Mutating a minibinder against a lipocalin-like protein

The target is a lipocalin-like protein from Arcticibacter, possibly a single domain of it.

Target sequence: MKNISYLTLAVFLVSLSSCSEKIVGTWDIAKYQRIVPGGKNEVTVTNIGTMKFKSNKTGEKEVKYSILNNKVESLTSFKWNLFDNYVTIHGADDEFNKTWIQVENSRKLQILKSTDGSDGVQVLELRK

Its site spans strands bearing Y32, R34, V45, I48, V63, Y65, I67 and V72, and loop residues including L68 and D93 to F96. The binder is a helical, 70-residue minibinder.

Starting sequence: QEEKEEFKKMLEEEEKEIKELFKKNPGYSEEEFESIMQFIKFVSASNSSTSFRLIIRIKTIVKKELAKQQ

Co-folded model of the target and the binder:
Amino acid sequence: MKNISYLTLAVFLVSLSSCSEKIVGTWDIAKYQRIVPGGKNEVTVTNIGTMKFKSNKTGEKEVKYSILNNKVESLTSFKWNLFDNYVTIHGADDEFNKTWIQVENSRKLQILKSTDGSDGVQVLELRK
Amino acid sequence: QEEKEEFKKMLEEEEKEIKELFKKNPGYSEEEFESIMQFIKFVSASNSSTSFRLIIRIKTIVKKELAKQQ
Repeated sequence: MKNISYLTLAVFLVSLSSCSEKIVGTWDIAKYQRIVPGGKNEVTVTNIGTMKFKSNKTGEKEVKYSILNNKVESLTSFKWNLFDNYVTIHGADDEFNKTWIQVENSRKLQILKSTDGSDGVQVLELRK
Repeated sequence: QEEKEEFKKMLEEEEKEIKELFKKNPGYSEEEFESIMQFIKFVSASNSSTSFRLIIRIKTIVKKELAKQQ
């Protein structure tokens, strides 16, 4: 009985941890797109760095790109929140500093769409 | 703020200068040029001091590397 009780508690605690936010971890920024109806001024970049979402609701974005065999790098700290399927990023000094809708939310793929609409629709694809 | 509009103008001018550098040095592929211009558009979208710093870094790289071809 005593050992069964501890096992039940352990399974319960593990289950709570397993149900936590899948976005936590380090993700490759596989694609960023800005999609504008009519096709004008669209942007598509791929494999431009990483985003790390920490369980303490902070994060780091490292932009890394090679131009003519030279590195371009930028490291930005941010804070984030997740409510339902909305990811809010703030404290960053860039276009990621907004609320995003999780169109895809799995352990190996996150697809985020912008909600502000000011510059077309932005789509962010994060992969592990 | 009014400084963000000034950064936007400065970023647009730097982007134009980078385009001119590539026009003068046609040894790079169209695909490579477009990839770089897409990354510049990505970086400049924030209209921030970070955007400006990265664009200046990119321009420095482009100037240096294209000068090697001449």

All structures and binding effects here are model predictions, and experiments might show otherwise. Each variant is made from, and compared with, the parent, meaning the best design so far. Mutations are always in the binder.

1. Are K41->M and S46->N together deleterious to binding of the target? Prediction: yes, deleterious, so the parent stays. On helix 2, M41 still rests against target V43, while N46 keeps serine's contact with target D94 and its hydrogen bond to the E95 backbone. These unchanged contacts do not explain the decline.

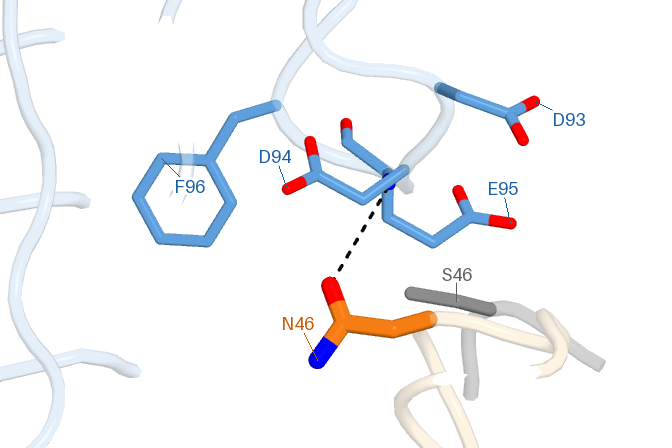
S46->N beside target D93 to F96, with the old side chain gray, the new one orange and target residues blue. Dashes in these pictures mark polar contacts in a single prediction; only those that persist from model to model count as bonds in the text.

2. Briefly: S48->A with K64->Y, and binding? Prediction: the pair impairs it and is dropped. Loop position 48 only grazes target D93, as serine or alanine. On helix 3, K64 donates a hydrogen bond to target N70, whereas tyrosine finds no lasting partner. That lost bond is a plausible cause, though neither mutation is tested alone.

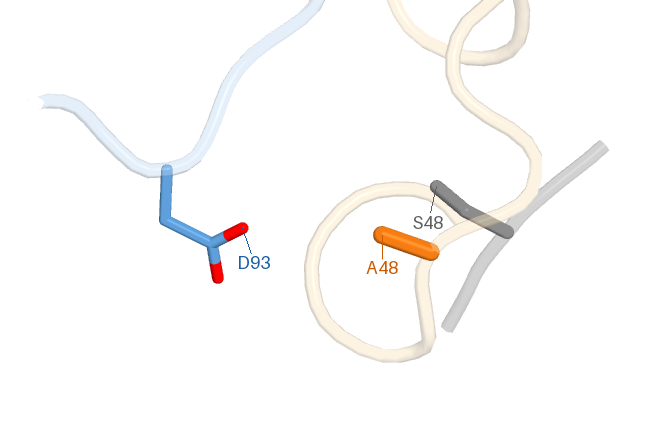
S48->A near target D93, with the parent overlaid on the variant's pose.

3. If we introduced A67->K, should we expect the binder to improve? Prediction: no, expect no meaningful change, and the parent stays. Neither residue engages the target from this helix 3 position. Binder E32 loses contact with target L68, apparently at little cost.

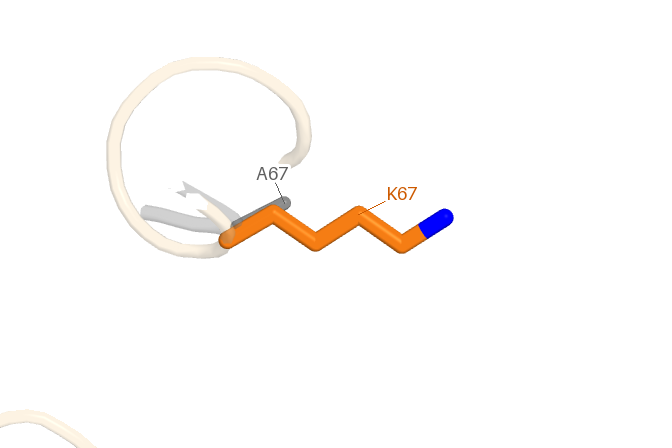
A67->K, with no target residue near enough to draw.

4. Is combining S35->A, Q38->L and K41->R deleterious to binding? Prediction: yes, strongly, and the variant is discarded. These helix 2 mutations remove the hydrogen bonds from S35 to target Y65 and from Q38 to the target T44 backbone. The pose shifts, and L38 lies against target Y32 to R34, V43 and V45. R41, replacing a lysine beside target V43, forms a salt bridge with target D119 but nears the like-charged R34. The lost bonds may have held the helix in register.

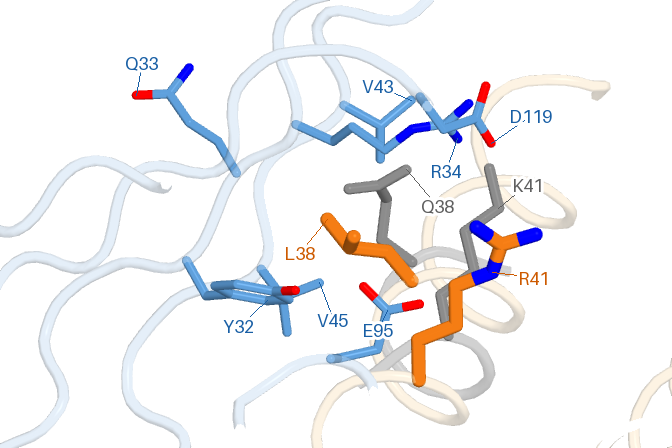
Q38->L and K41->R among target Y32, R34, V43, V45 and D119, with the parent overlaid on the variant's pose.

5. Briefly: F42->V and binding? Prediction: it impairs binding greatly, so F42 stays. From helix 2, the phenyl ring nestles among target Y32, V45, I48, V63 and F96. Valine reaches only Y32 and V45. Both side chains are nonpolar, so the likely problem is size: valine leaves this hydrophobic pocket underfilled.

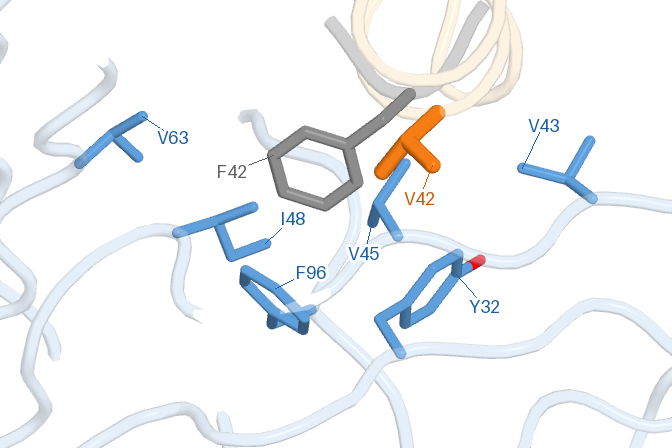
F42->V among target Y32, V45, I48, V63 and F96.

6. If we introduced A45->E, should we expect improvement? Prediction: yes, improvement is expected, and this variant becomes the parent. Alanine on helix 2 simply touches target E95. Glutamate lies against target Y32, hydrogen-bonds to it and forms a salt bridge with R34. A carboxylate suits a neighboring hydroxyl and positive charge, which probably explains the gain. Binder E32 meanwhile loses contact with target L68.

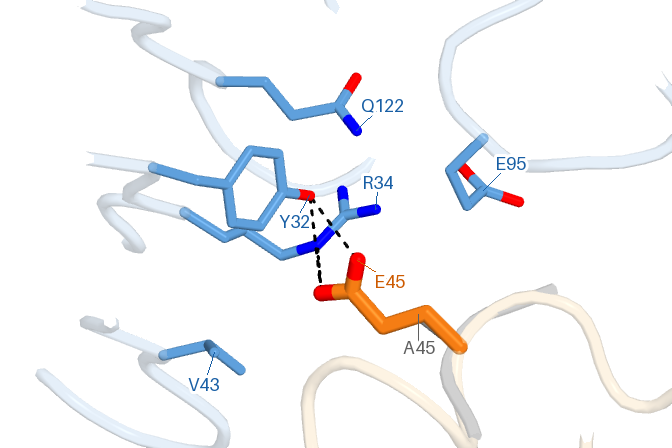
A45->E beside target Y32, R34 and E95.

7. Is the combination E32->R, F39->K and I61->L deleterious? Prediction: yes, severely, and it is not kept. The binder can no longer be placed reliably, so new contacts cannot be read. In the parent, E32 has no stable partner, I61 meets target I67 and N70, and F39 on helix 2 sits among target I48, V63, Y65, I67 and V72. Putting a charge into that hydrophobic patch is the likeliest cause.

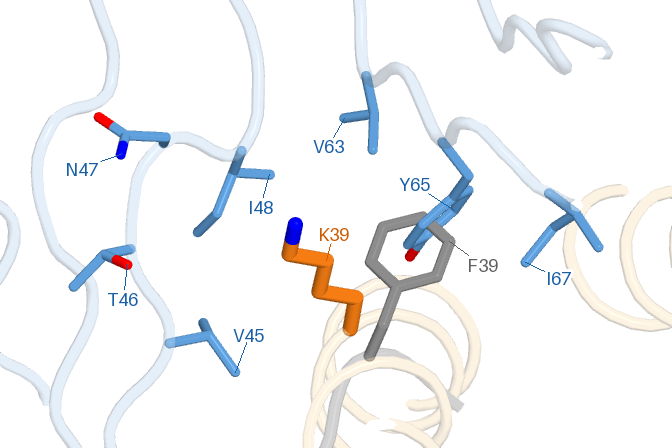
F39->K near target I48, V63, Y65 and I67.

8. Briefly: E32->D, F39->L and E45->Q, and binding? Prediction: they impair it greatly, and the parent stays. D32 picks up target L68, but L39 retains only target Y65 and I67 from the ring's patch. Neutral Q45 keeps the hydrogen bond to target Y32 but loses the R34 salt bridge. Binder S35 also loses its bond to target Y65. Reduced nonpolar burial and the missing charge may both contribute.

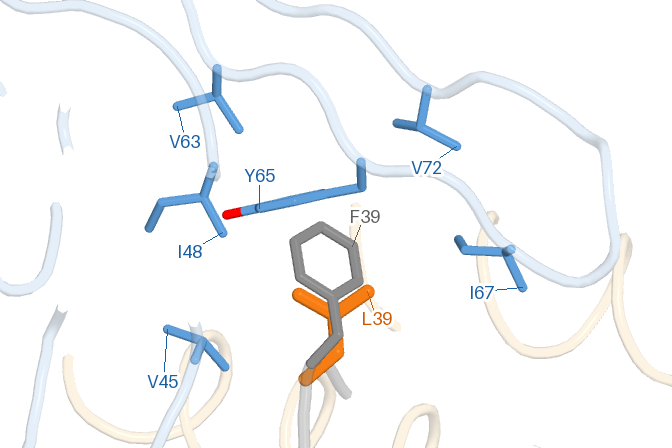
F39->L among target I48, V63, Y65, I67 and V72.

9. If we introduced E32->W and F39->E, should we expect improvement? Prediction: no, expect a steep decline, and both are dropped. No trustworthy binding arrangement emerges. Since E32 has no lasting target contact to lose, suspicion falls on the carboxylate at 39, costly to strip of water among nonpolar side chains. The bulky tryptophan cannot be ruled out.

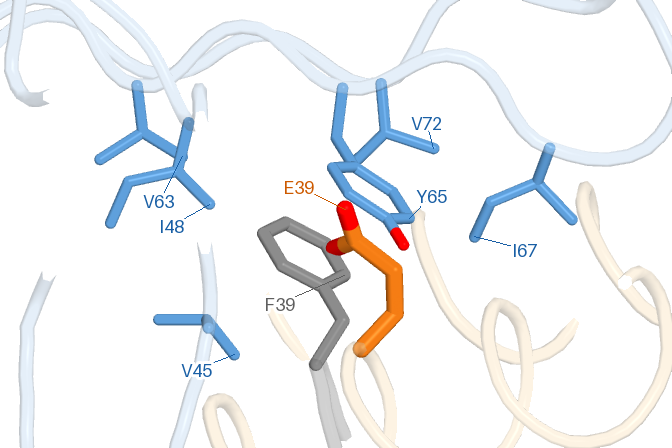
F39->E near target I48, V63, Y65 and I67, with the variant overlaid on the parent's pose.

10. Is I36->V deleterious to binding? Prediction: no, it is neutral, and the parent stays. Isoleucine on helix 2 touches target I67 and L68, while the shorter valine keeps only I67. Binder I58 also slips away from target V72. Reaching L68 from position 36 appears dispensable.

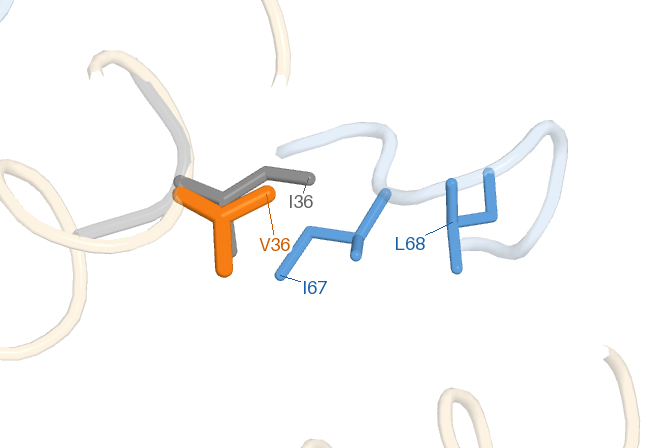
I36->V beside target I67 and L68.

11. Briefly: F39->M, L54->D and E65->M, and binding? Prediction: they impair it severely and are discarded. The variant's placement is too uncertain to interpret. Flexible methionine replaces the ring at 39. On helix 3, a charge replaces the leucine against target S74, and E65, which touches target L68, gives up the carboxylate that hydrogen-bonds to N70. Any of these could be responsible.

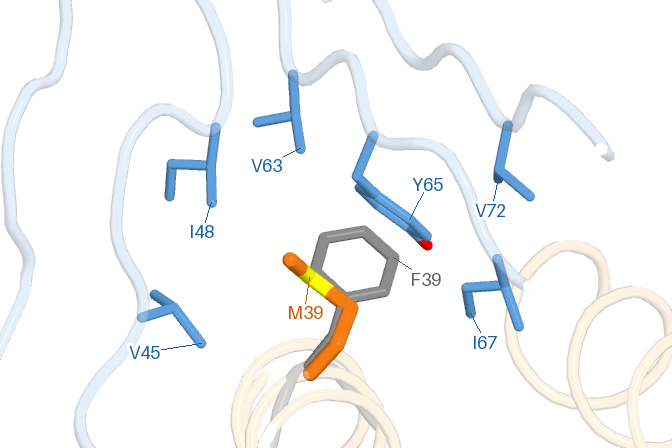
F39->M near target I48, V63, Y65, I67 and V72.

12. If we introduced I61->Y, should we expect improvement? Prediction: no, expect a large decline, so I61 stays. Isoleucine on helix 3 fits against target I67 and N70. Tyrosine leaves I67 and lies along target N70, K71 and V72. Binder F39 loses target V72, and binder R57 moves its hydrogen bond from the backbone of target K71 to that of E73. The ring seems too bulky, disturbing its neighbors' fit.

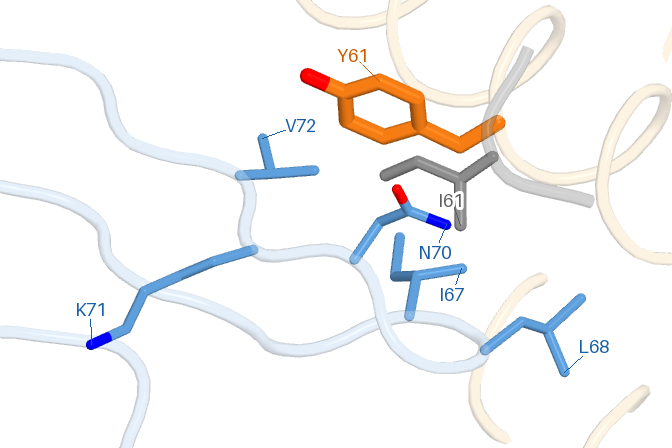
I61->Y near target I67, N70, K71 and V72.

13. Are S46->G and I61->E together deleterious? Prediction: yes, markedly, and neither is kept. Glycine only brushes target D94, where serine makes firm contact, and may loosen helix 2. E61 keeps target N70 but loses I67, while binder F39 loses target I67 and V72. A charge probably suits this nonpolar edge poorly, though the effects cannot be separated.

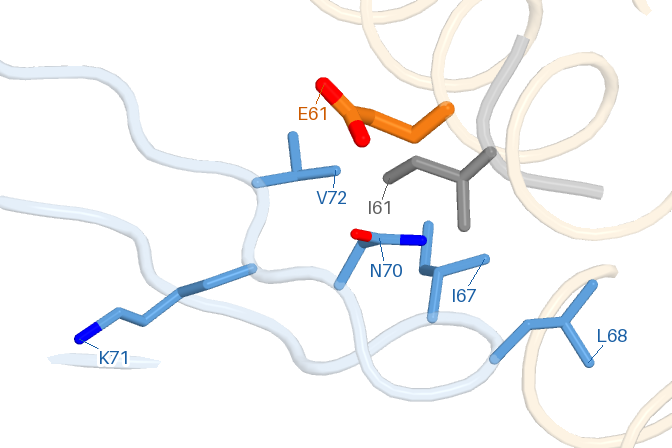
I61->E near target I67, N70 and V72.

14. Briefly: E32->D with S48->N, and binding? Prediction: the pair improves it, giving a new parent. Neither acid at 32 holds a target contact here. In the loop, serine only skims target D93, whereas the longer asparagine hydrogen-bonds to its backbone. That bond is the likelier source of the gain, although N48 is not tested alone.

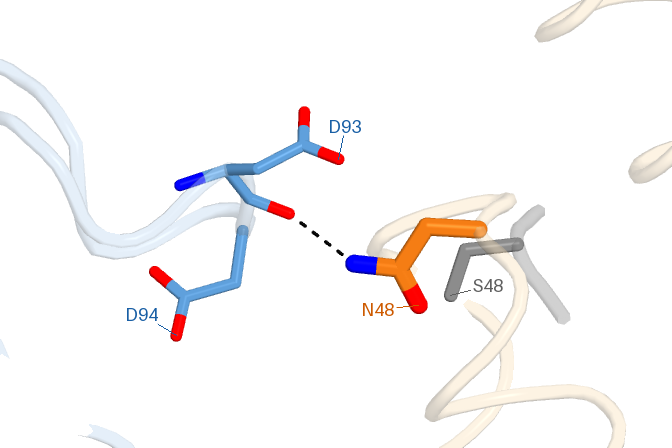
S48->N beside target D93 and D94.

15. If we introduced F39->Y, R53->E and I61->T, should we expect improvement? Prediction: no, expect a sharp decline, and the parent stays. Y39 keeps target Y65 and I67 but trades I48, V63 and V72 for V45 and S66, perhaps because its hydroxyl resists burial. E53 loses arginine's faint contact with target E73 and S74, while T61 keeps target I67 and N70 and adds V72. The hydrogen bond from binder S35 to target Y65 and the salt bridge from binder K4 to target D93 also disappear.

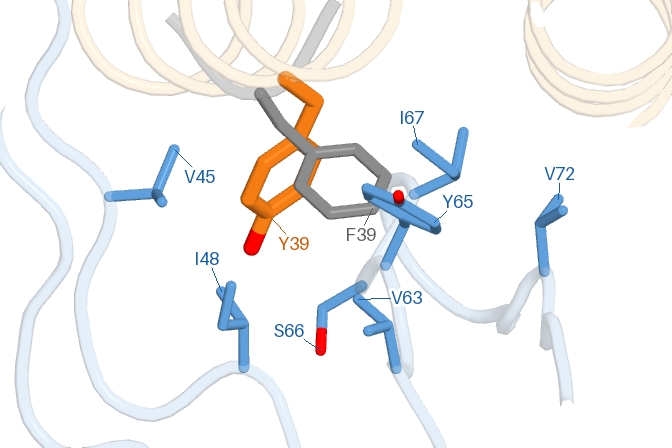
F39->Y among target V45, I48, V63, Y65, S66 and I67.

16. Is combining E2->P, Y28->F and I36->T deleterious? Prediction: no, it is advantageous, and this variant becomes the parent. Position 2 on helix 1 stays clear of the target. Loop residue F28 rests on target L68, as tyrosine does. T36 keeps target I67 but releases L68, which binder D32 now touches. These small changes do not clearly explain the gain or single out a mutation.

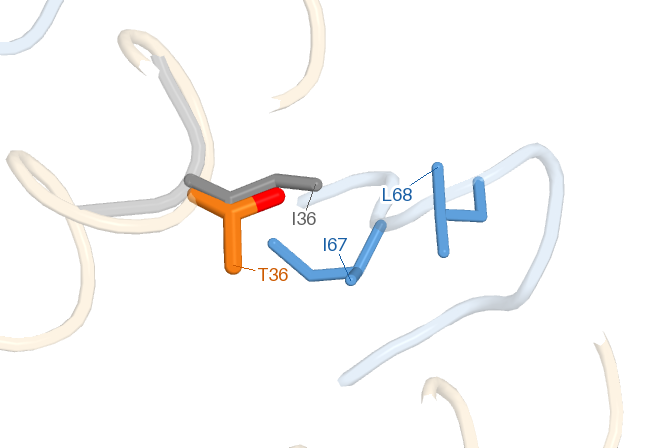
I36->T beside target I67 and L68.

The best design is variant 16, carrying E2->P, Y28->F, E32->D, I36->T, A45->E and S48->N. It is predicted to bind far better than the start, with a confidently modelled interface.

Final sequence: QPEKEEFKKMLEEEEKEIKELFKKNPGFSEEDFESTMQFIKFVSESNNSTSFRLIIRIKTIVKKELAKQQ

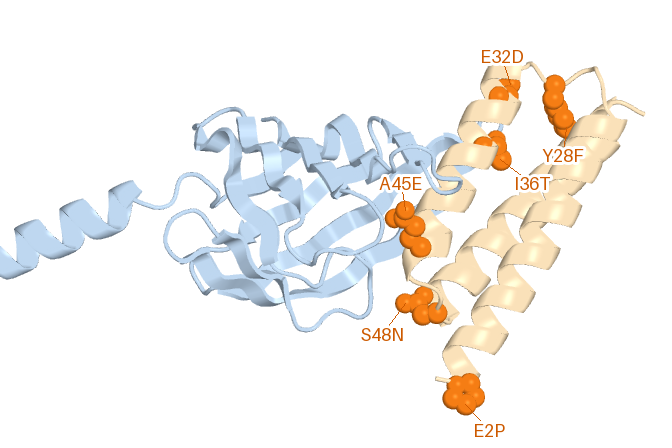
The final complex, with the target pale blue, the binder pale orange and side chains that differ from the start as orange spheres.

What does this target want? The predictions favor phenylalanines at binder positions 39 and 42, covering the hydrophobic surface around target I48 and V63, with a compact nonpolar residue such as isoleucine at 61 against target I67. Around that core they favor glutamate at 45 for target Y32 and R34, and asparagine at 48 for target D93. The hydrogen bonds from binder S35 and Q38 to target Y65 and T44, and from binder K64 and E65 to target N70, appear worth keeping. Position 36 accepts smaller side chains.

The predictions argue against shrinking F42 or placing tyrosine at 61. They also disfavor charge at 61 and every replacement tried for F39, especially charged ones, though that evidence comes only from combined mutations.